# Fitting a nanobody to a Leptospira MarR regulator

The surface this nanobody covers is a loop of its target, a MarR family transcriptional regulator from Leptospira, together with the neighboring strands and helices. The sequence shown may be only one domain of the protein.

Target: MKRKAKKGDALLELLKVFLENPGLSFSRRVLQKRIRKTVRTTNYNLNRLVKSGIIRREGSILYTLSERYYLKFVHNGGKRI

Starting nanobody: QVQLVESGGGLVQAGGSLRLSCGASGTSSSFSVMGWYRQASGKQRELVASIYRYGKTDYADSVKGRFTISRDNAKNTVYLQMNSLKPEDTAVYYCKARGADVDSPADYWGQGTQVTVSS

The two are predicted to dock like this:
């Protein structure tokens, strides 16, 4: 392993998952598996993304890209790169 | 468990309009995409229109400008407004929906509703 995980990397990796899959919903367990981080690191960064309004909870166990964020920054107002 | 039920089909004169509806019954999660396919007698099923959770739409070239897809996420319902209907639009129209939960992917299909456009 050339590089160990950091908090900054986890936030960016989560963001990529949501932006590449608009309209899909993910459990914390699936997200943790995809970004290959601990439960603690995954939860910490998910909470940051929820607080910032980039993602929202869907029901009790799923997360999805916020419709407000998608419409404002991805679909209507800007370039995704 | 999840059932898609289409309504609004029927017989209509060329140039007329119909509005199709498709509602999901049962306790279902949200859908990432909902849409309409059609199959004319002796032909393959083809996409007519689809709409994503956040409003992006795709249309077959043959229906652009005449058909409008919309959805009501709170009701898990998708609609197809069909204007300026032509005999070539005659087909069975099927509703399709795909579940949003990536860990439980599923495609659901309705039973179909007949649309017949007479000249």
């Amino acid at each position: 392993m050339k590089r160990k995980a950091k908090k900054g990397d986890a936030l960016l990796e989560l963001l990529k998952v949501f932006l590449e899959n608009p309209g899909l919903s993910f459990s914390r367990r699936v997200l943790q598996k995809r970004i290959r981080k601990t439960v603690r690191t995954t939860n910490y960064n998910l909470n940051r993304l929820v607080k910032s309004g980039i993602i929202r909870r869907e029901g009790s166990i799923l997360y999805t890209l916020s419709e407000r964020y998608y419409l404002k920054f991805v679909h209507n107002g800007g370039k995704r790169i | 468990q999840v059932q898609l039920v289409e309504s609004g089909g029927g017989l209509v004169q060329a140039g007329g309009s119909l509005r199709l509806s498709c509602g999901a019954s049962g306790t279902s999660s949200s859908f990432s995409v909902m849409g309409w396919y059609r199959q004319a007698s002796g032909k393959q099923r083809e996409l007519v229109a689809s709409i994503y959770r956040y409003g992006k739409t795709d249309y077959a070239d043959s229906v652009k400008g005449r058909f409008t897809i919309s959805r009501d996420n709170a009701k898990n319902t998708v609609y197809l407004q069909m204007n300026s209907l032509k005999p070539e639009d005659t087909a069975v129209y099927y509703c399709k929906a795909r579940g949003a939960d990536v860990d439980s992917p599923a495609d659901y299909w309705g039973q179909g509703t007949q649309v017949t456009v007479s000249s």

Residues are numbered sequentially along each chain, with no antibody numbering scheme. All structures and changes in binding come from a computational model that judges predicted interfaces, and none is measured. Every swap is in the nanobody, and each mutant is built from and compared with the current lead, initially the starting design.

## 1. S32N

Ser32, in CDR1, only grazes the target's Gly23 and Leu24. Would S32N make the nanobody bind any differently?

No, predicted binding is essentially the same, and the swap is dropped. Asn32 rests more fully against both residues, but the nanobody's Tyr54 loses contact with the target's Pro22, which may cancel the benefit.

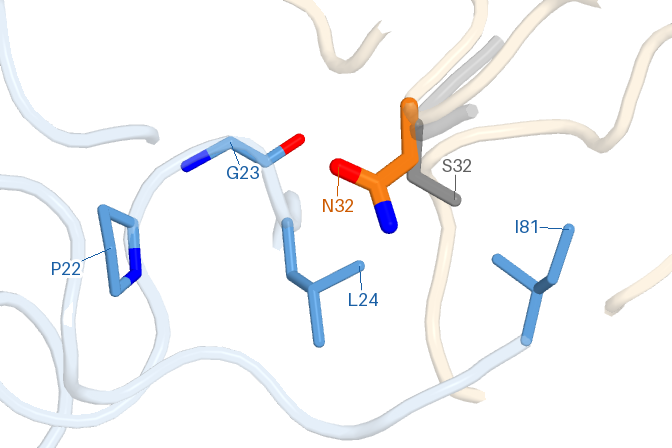
S32N beside the target's Pro22, Gly23, Leu24 and Ile81, with the old side chain gray, the new one orange and target residues blue. These views use one predicted model apiece and draw its polar contacts as dashes; the text goes by what most predictions agree on, which may be fewer bonds.

## 2. D103N

Asp103, in CDR3, lies against the target's Val30. What does D103N do to affinity?

It reduces predicted affinity, and the model cannot place the mutant reliably. Asparagine keeps the size of aspartate but loses its charge. The Val30 contact does not explain this result, though the charge may suit a target helix that also carries Arg29 and Arg34.

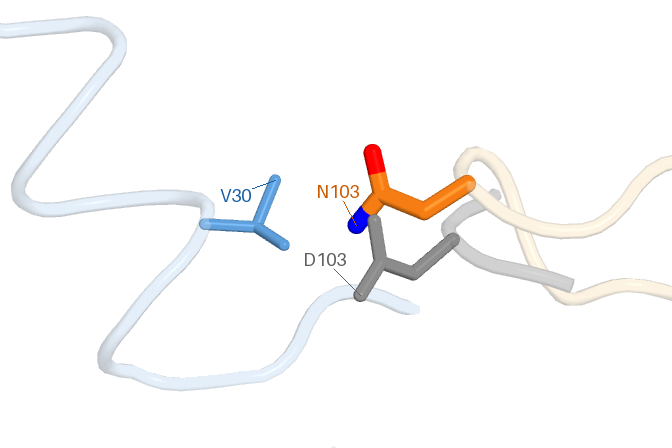
D103N laid onto the earlier design's pose, beside the target's Val30.

## 3. R98K

Arg98, in CDR3, has no lasting contact with the target. Is R98K worth making?

Probably not, since binding is predicted to fall and the mutant's position is uncertain. Lysine keeps the positive charge, and no contact accounts for the loss. Arginine's broader hydrogen-bonding group may help hold CDR3 in shape.

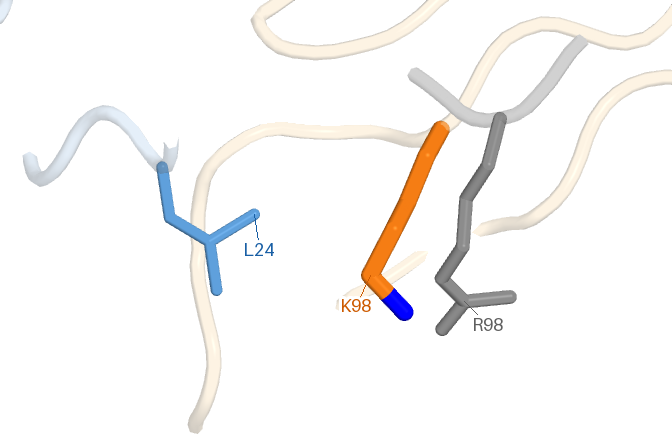
R98K near the target's Leu24.

## 4. D101H

Asp101, in CDR3, rests against Leu62 on a target strand. Does D101H damage the interface?

Yes, predicted binding suffers, and no dependable arrangement emerges. Histidine's ring may be too bulky for the space beside Leu62.

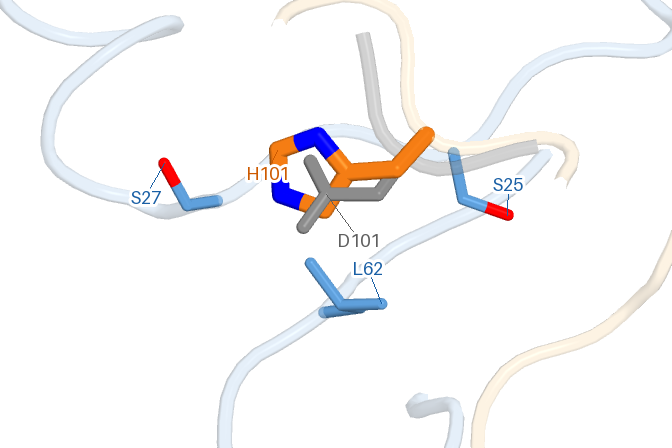
D101H with the target's Ser25, Ser27 and Leu62.

## 5. D101T

Would D101T, at the same contact with the target's Leu62, change how strongly the nanobody binds?

Yes, it is predicted to bind more weakly, with its placement in doubt. Threonine is much smaller than histidine, but it branches right next to the backbone, which could crowd or strain this part of CDR3.

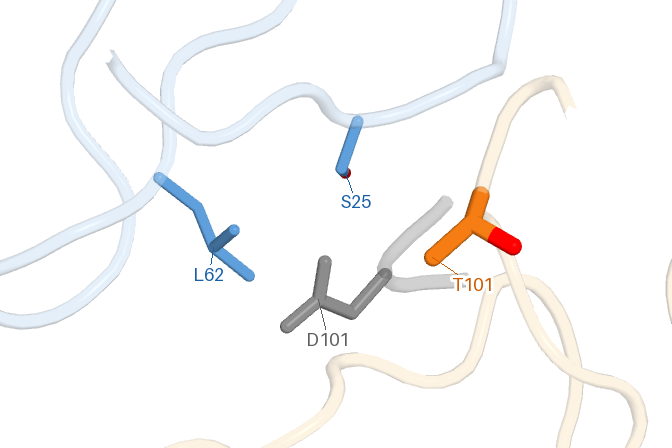
D101T with the target's Ser25 and Leu62.

## 6. A100F

Ala100, in CDR3, forms a backbone-to-backbone hydrogen bond with the target's Ser25. What happens to affinity with A100F?

Computed affinity drops, and the model finds no convincing fit. A backbone bond needs the chains to come close, and a phenyl ring in place of a methyl group may hold them apart.

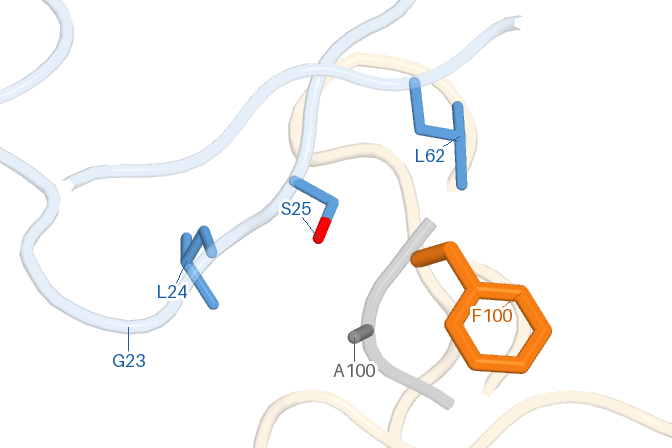
A100F among the target's Gly23, Leu24, Ser25 and Leu62.

## 7. S32V, A100L and D101R

Ser32 brushes the target's Gly23 and Leu24, Ala100 bonds to the Ser25 backbone, and Asp101 meets Leu62. Is it worth combining S32V, A100L and D101R?

Probably not: a loss of binding is predicted, and the complex is poorly defined. Added bulk at 100 and 101 would fit the earlier results, but no one swap can be blamed.

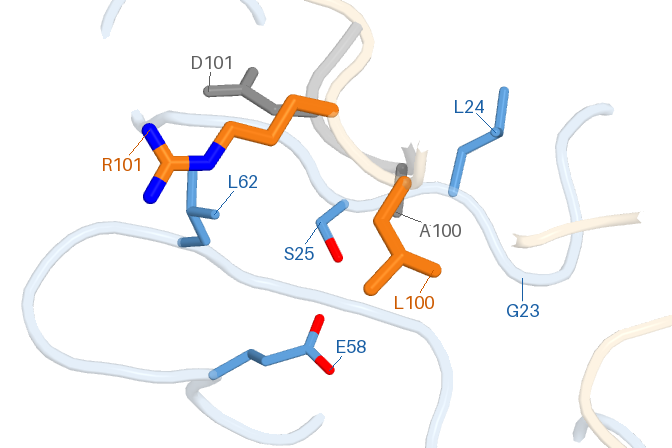
A100L and D101R with the target's Gly23, Leu24, Ser25, Glu58 and Leu62.

## 8. S29V, V102R and S104G

Ser29 in CDR1 and Ser104 in CDR3 make no consistent target contact. Val102 nestles against the target's Leu24 and Phe26 and bonds to Ser25, backbone to backbone. Do S29V, V102R and S104G together harm the interface?

Yes, modelled binding suffers, and the mutant has no clear docking position. A long, charged arginine seems a poor match for the nonpolar patch that valine covers, although the other swaps may contribute.

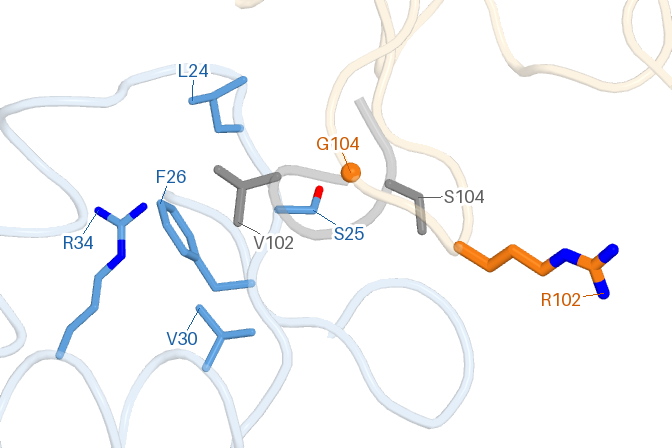
V102R and S104G laid onto the earlier design's pose, with the target's Leu24, Ser25, Phe26, Val30 and Arg34.

## 9. S32T

Ser32 makes only glancing contact with the target's Gly23 and Leu24. Would S32T alter binding?

Yes, it is expected to weaken it, and the model is unsure where the mutant sits. Since the larger asparagine is tolerated, the likely trouble is threonine's branching near the backbone.

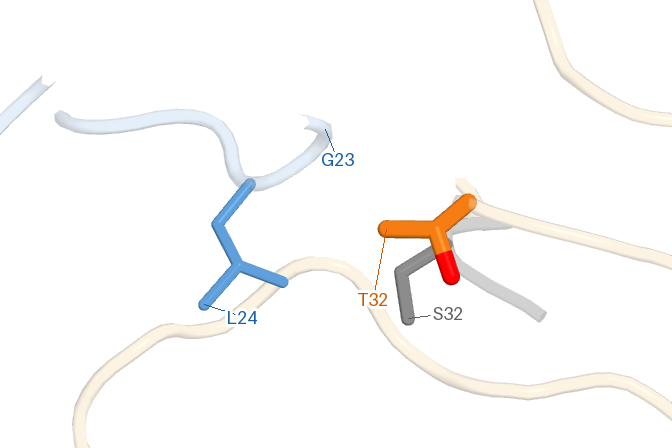
S32T beside the target's Gly23 and Leu24.

## 10. S30L

Ser30, in CDR1, hydrogen-bonds to Glu58 on a target strand. How does S30L affect affinity?

It lowers predicted affinity and leaves the binding geometry unresolved. Leucine cannot hydrogen-bond through its side chain, and its greasy bulk probably sits badly beside a carboxylate.

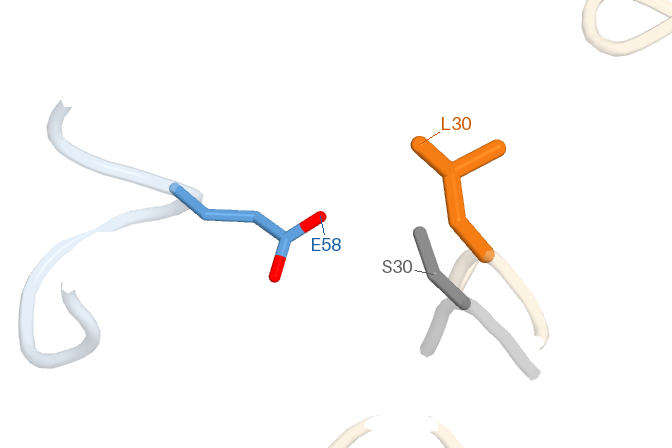
S30L beside the target's Glu58.

## 11. S30G

Is S30G, which removes the side chain from the serine bonded to the target's Glu58, worth making?

Probably, yes. A gain in binding is predicted, and this mutant becomes the current lead. Gly30 bonds to Glu58 through its backbone, so the hydroxyl is dispensable. Glycine's small size and flexibility may let CDR1 approach in a way that leucine does not.

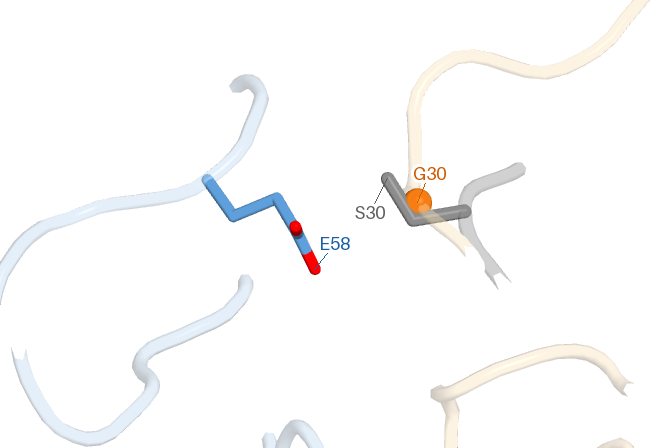
S30G beside the target's Glu58.

## 12. Y54N

Tyr54, in CDR2, lies against the target's Pro22, Gly23, Glu67 and Tyr70, and hydrogen-bonds to the Leu65 backbone. Does Y54N hurt the interface?

Yes, predicted binding suffers badly, and no trustworthy complex emerges. Asparagine can form hydrogen bonds, but it probably cannot fill the space that the aromatic ring occupies between loop and helix.

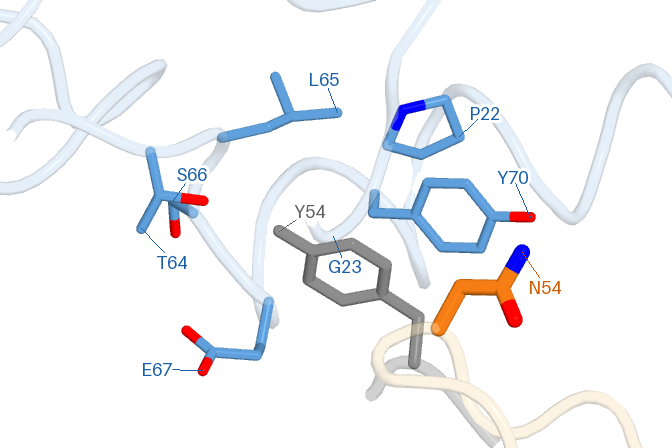
Y54N laid onto the earlier design's pose, with target residues including Pro22, Gly23, Leu65, Glu67 and Tyr70.

## 13. Y54R

Would Y54R, at the same site between the target's Pro22 and Tyr70, make a difference to binding?

Yes, predicted binding is far weaker, and the placement is again unreliable. Arginine has the reach that asparagine lacks, so the two results suggest that the site prefers a broad, rigid ring.

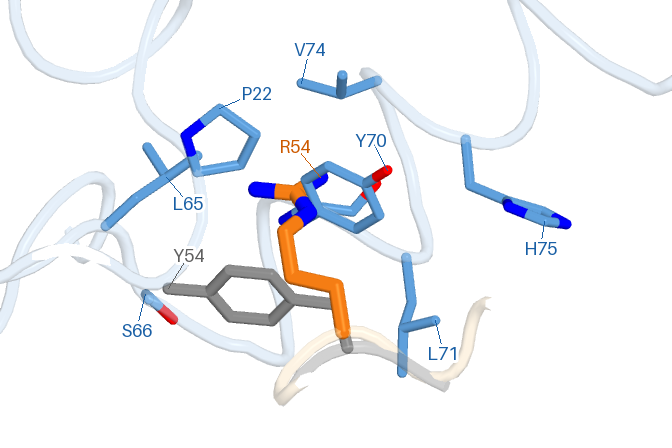
Y54R with target residues including Pro22, Leu65, Tyr70 and Val74.

## 14. A100T

Ala100 pairs its backbone with that of the target's Ser25. What does A100T do to affinity?

It sharply reduces computed affinity, and the model settles on no arrangement. Both threonine and phenylalanine fare worse than alanine, suggesting that even modest extra bulk disturbs the pairing.

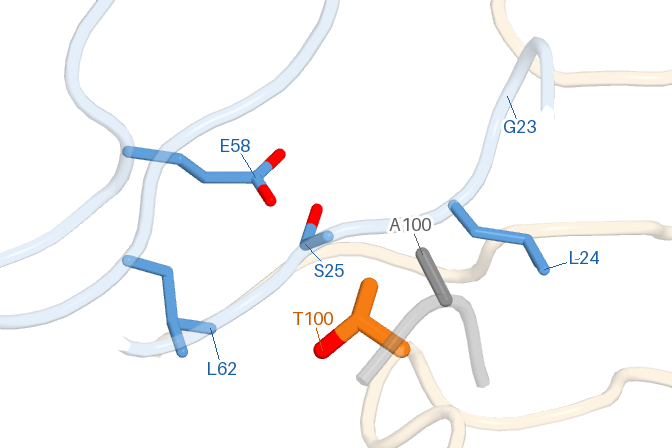
A100T among the target's Gly23, Leu24, Ser25, Glu58 and Leu62.

## 15. G30S, S32G and V102P

Gly30 bonds to the target's Glu58, Ser32 skims Gly23 and Leu24, and Val102 covers Leu24 and Phe26 while bonding to Ser25. Are G30S, S32G and V102P worth making together?

Probably not, as binding is predicted to fall steeply, with no credible fit. G30S undoes an earlier gain, and proline, lacking a backbone NH, could disrupt the pairing with Ser25. The share due to each swap is unknown.

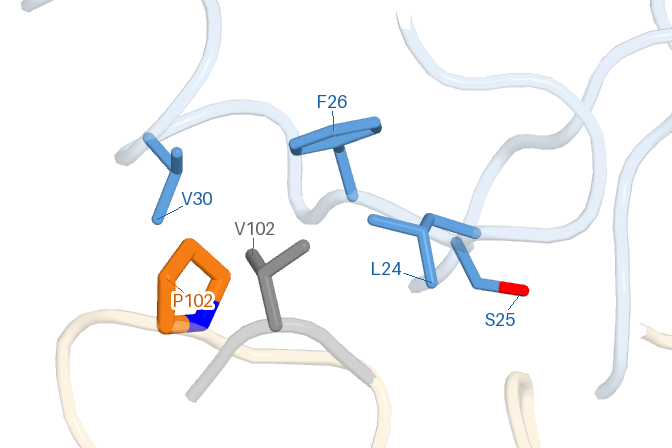
V102P with the target's Leu24, Ser25, Phe26 and Val30.

## 16. S29N, G30Y and D101L

In the current lead, Ser29 touches the target's Glu58, Gly30 bonds to it, and Asp101 lies against Leu62. Do S29N, G30Y and D101L damage the interface?

Yes, predicted binding suffers heavily, and the mutant cannot be positioned with confidence. Tyrosine at 30 and leucine at 101 may both crowd the target's strands, but this mutant does not separate the effects.

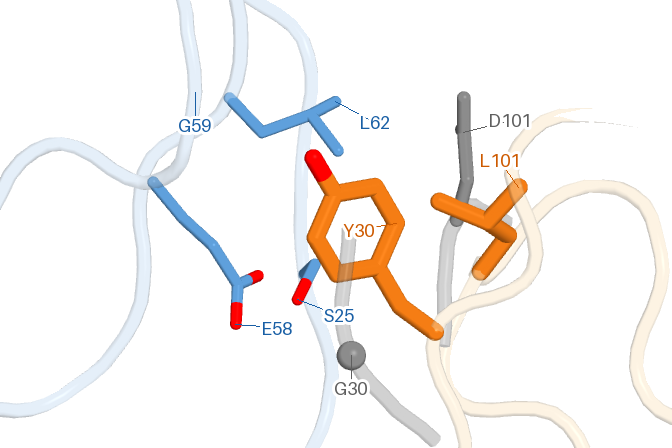
G30Y and D101L with the target's Ser25, Glu58, Gly59 and Leu62.

## 17. S32N

Ser32 still only grazes the target's Gly23 and Leu24. Would S32N make the current lead bind any differently?

Yes, it is predicted to bind more strongly, and the mutant takes the lead with Gly30 and Asn32. Asn32 settles against Leu24, while the nanobody's Arg53 gains contact with the target's Tyr70 and loses its hydrogen bond to Thr64. This swap was neutral alongside Ser30, so glycine may let CDR1 accommodate asparagine better.

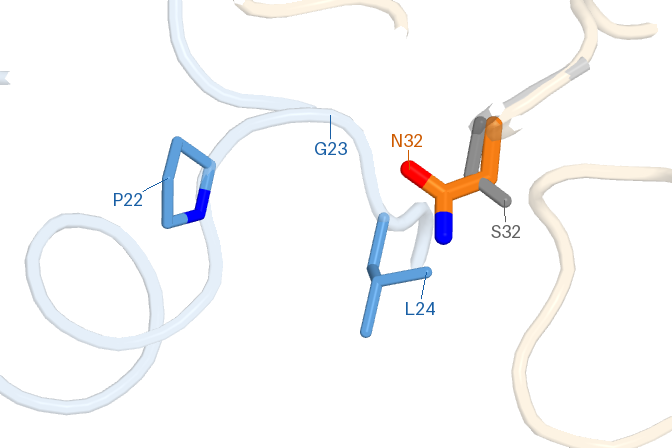
S32N beside the target's Pro22, Gly23 and Leu24.

## 18. S29F, G99S and D101A

Ser29 touches the target's Glu58, Gly99 in CDR3 has no regular target contact, and Asp101 rests against Leu62. What do S29F, G99S and D101A do to affinity?

Together they raise predicted affinity, and all three join the current lead. The new residues do little directly: Phe29 brushes Glu58 and Leu62, Ala101 brushes Ser25 and Leu62, and Ser99 still has no steady partner. The nanobody's Asp103, however, gains a hydrogen bond to the target's Ser27. CDR3 may be sitting more comfortably, though no single swap can take the credit.

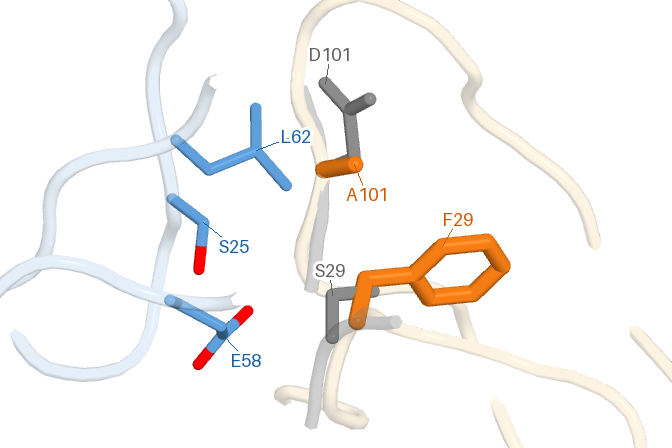
D101A and S29F with the target's Ser25, Glu58 and Leu62.

## 19. D103L

Asp103 now hydrogen-bonds to both the backbone and the side chain of the target's Ser27. Is D103L worth making?

Probably not. Binding is predicted to fall a long way, and the complex becomes uncertain. Leucine's side chain cannot accept hydrogen bonds, and since neutral asparagine also lost ground here, the carboxylate itself probably matters.

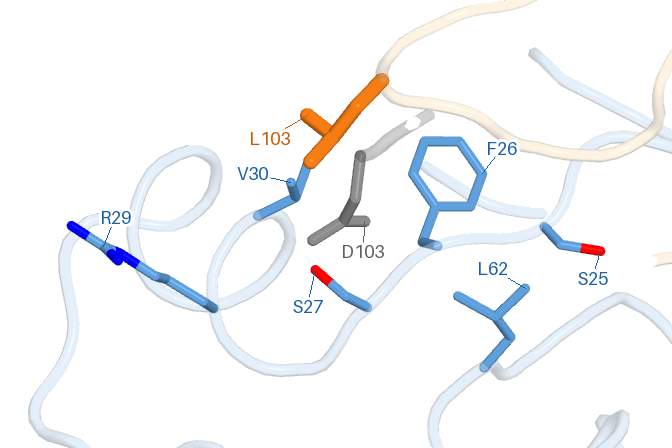
D103L with target residues including Ser27, Arg29 and Val30.

## The final design

The best design is mutant 18, which carries S29F, S30G, S32N, G99S and D101A. Its predicted binding is far better than that of the starting nanobody, and its interface is modelled with confidence.

Final nanobody: QVQLVESGGGLVQAGGSLRLSCGASGTSFGFNVMGWYRQASGKQRELVASIYRYGKTDYADSVKGRFTISRDNAKNTVYLQMNSLKPEDTAVYYCKARSAAVDSPADYWGQGTQVTVSS

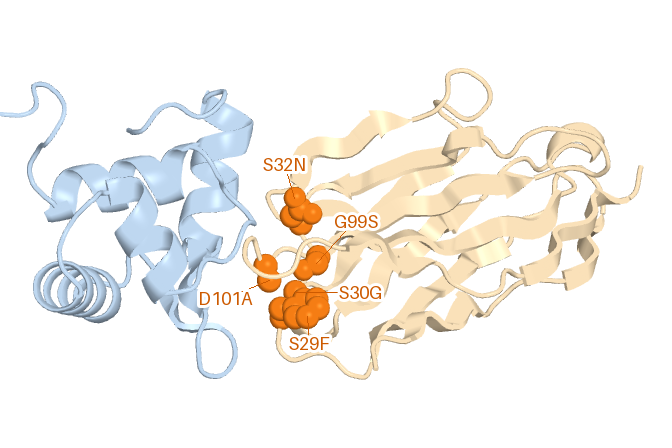
The whole final complex, with the target pale blue, the nanobody pale orange and the side chains that differ from the start as orange spheres.

## What this target wants from a binder

The predictions favor a CDR3 that lies close along the target's loop. Ala100 and Val102 pair with the Ser25 backbone, Val102 covers Leu24 and Phe26, and Asp103 bonds to Ser27. That argues for a very small side chain at 100, a compact nonpolar one at 102 and a carboxylate at 103. Alanine suits 101, at least alongside Phe29 and Ser99, and arginine is preferred to lysine at 98.

In CDR2, they favor an aromatic ring at 54, where tyrosine ends up against the target's Pro22, Tyr70 and Phe73. Arg53 forms a salt bridge with Glu58, bonds to Gly23 and Ser25, and touches Tyr70, despite the like charge of the target's Arg56 nearby. The framework's Asn73 bonds to the target's Glu67. Neither 53 nor 73 was varied, so their value is inferred from contacts alone.

In CDR1, they favor glycine at 30, bonding to the target's Glu58 through its backbone, paired with asparagine at 32 against Leu24.

They weigh against bulk at 30 or 100, threonine at 32 or 101, histidine at 101, and losing the ring at 54 or the charge at 103. Arginine and proline at 102 also look unfavorable, although each was tried only with other swaps.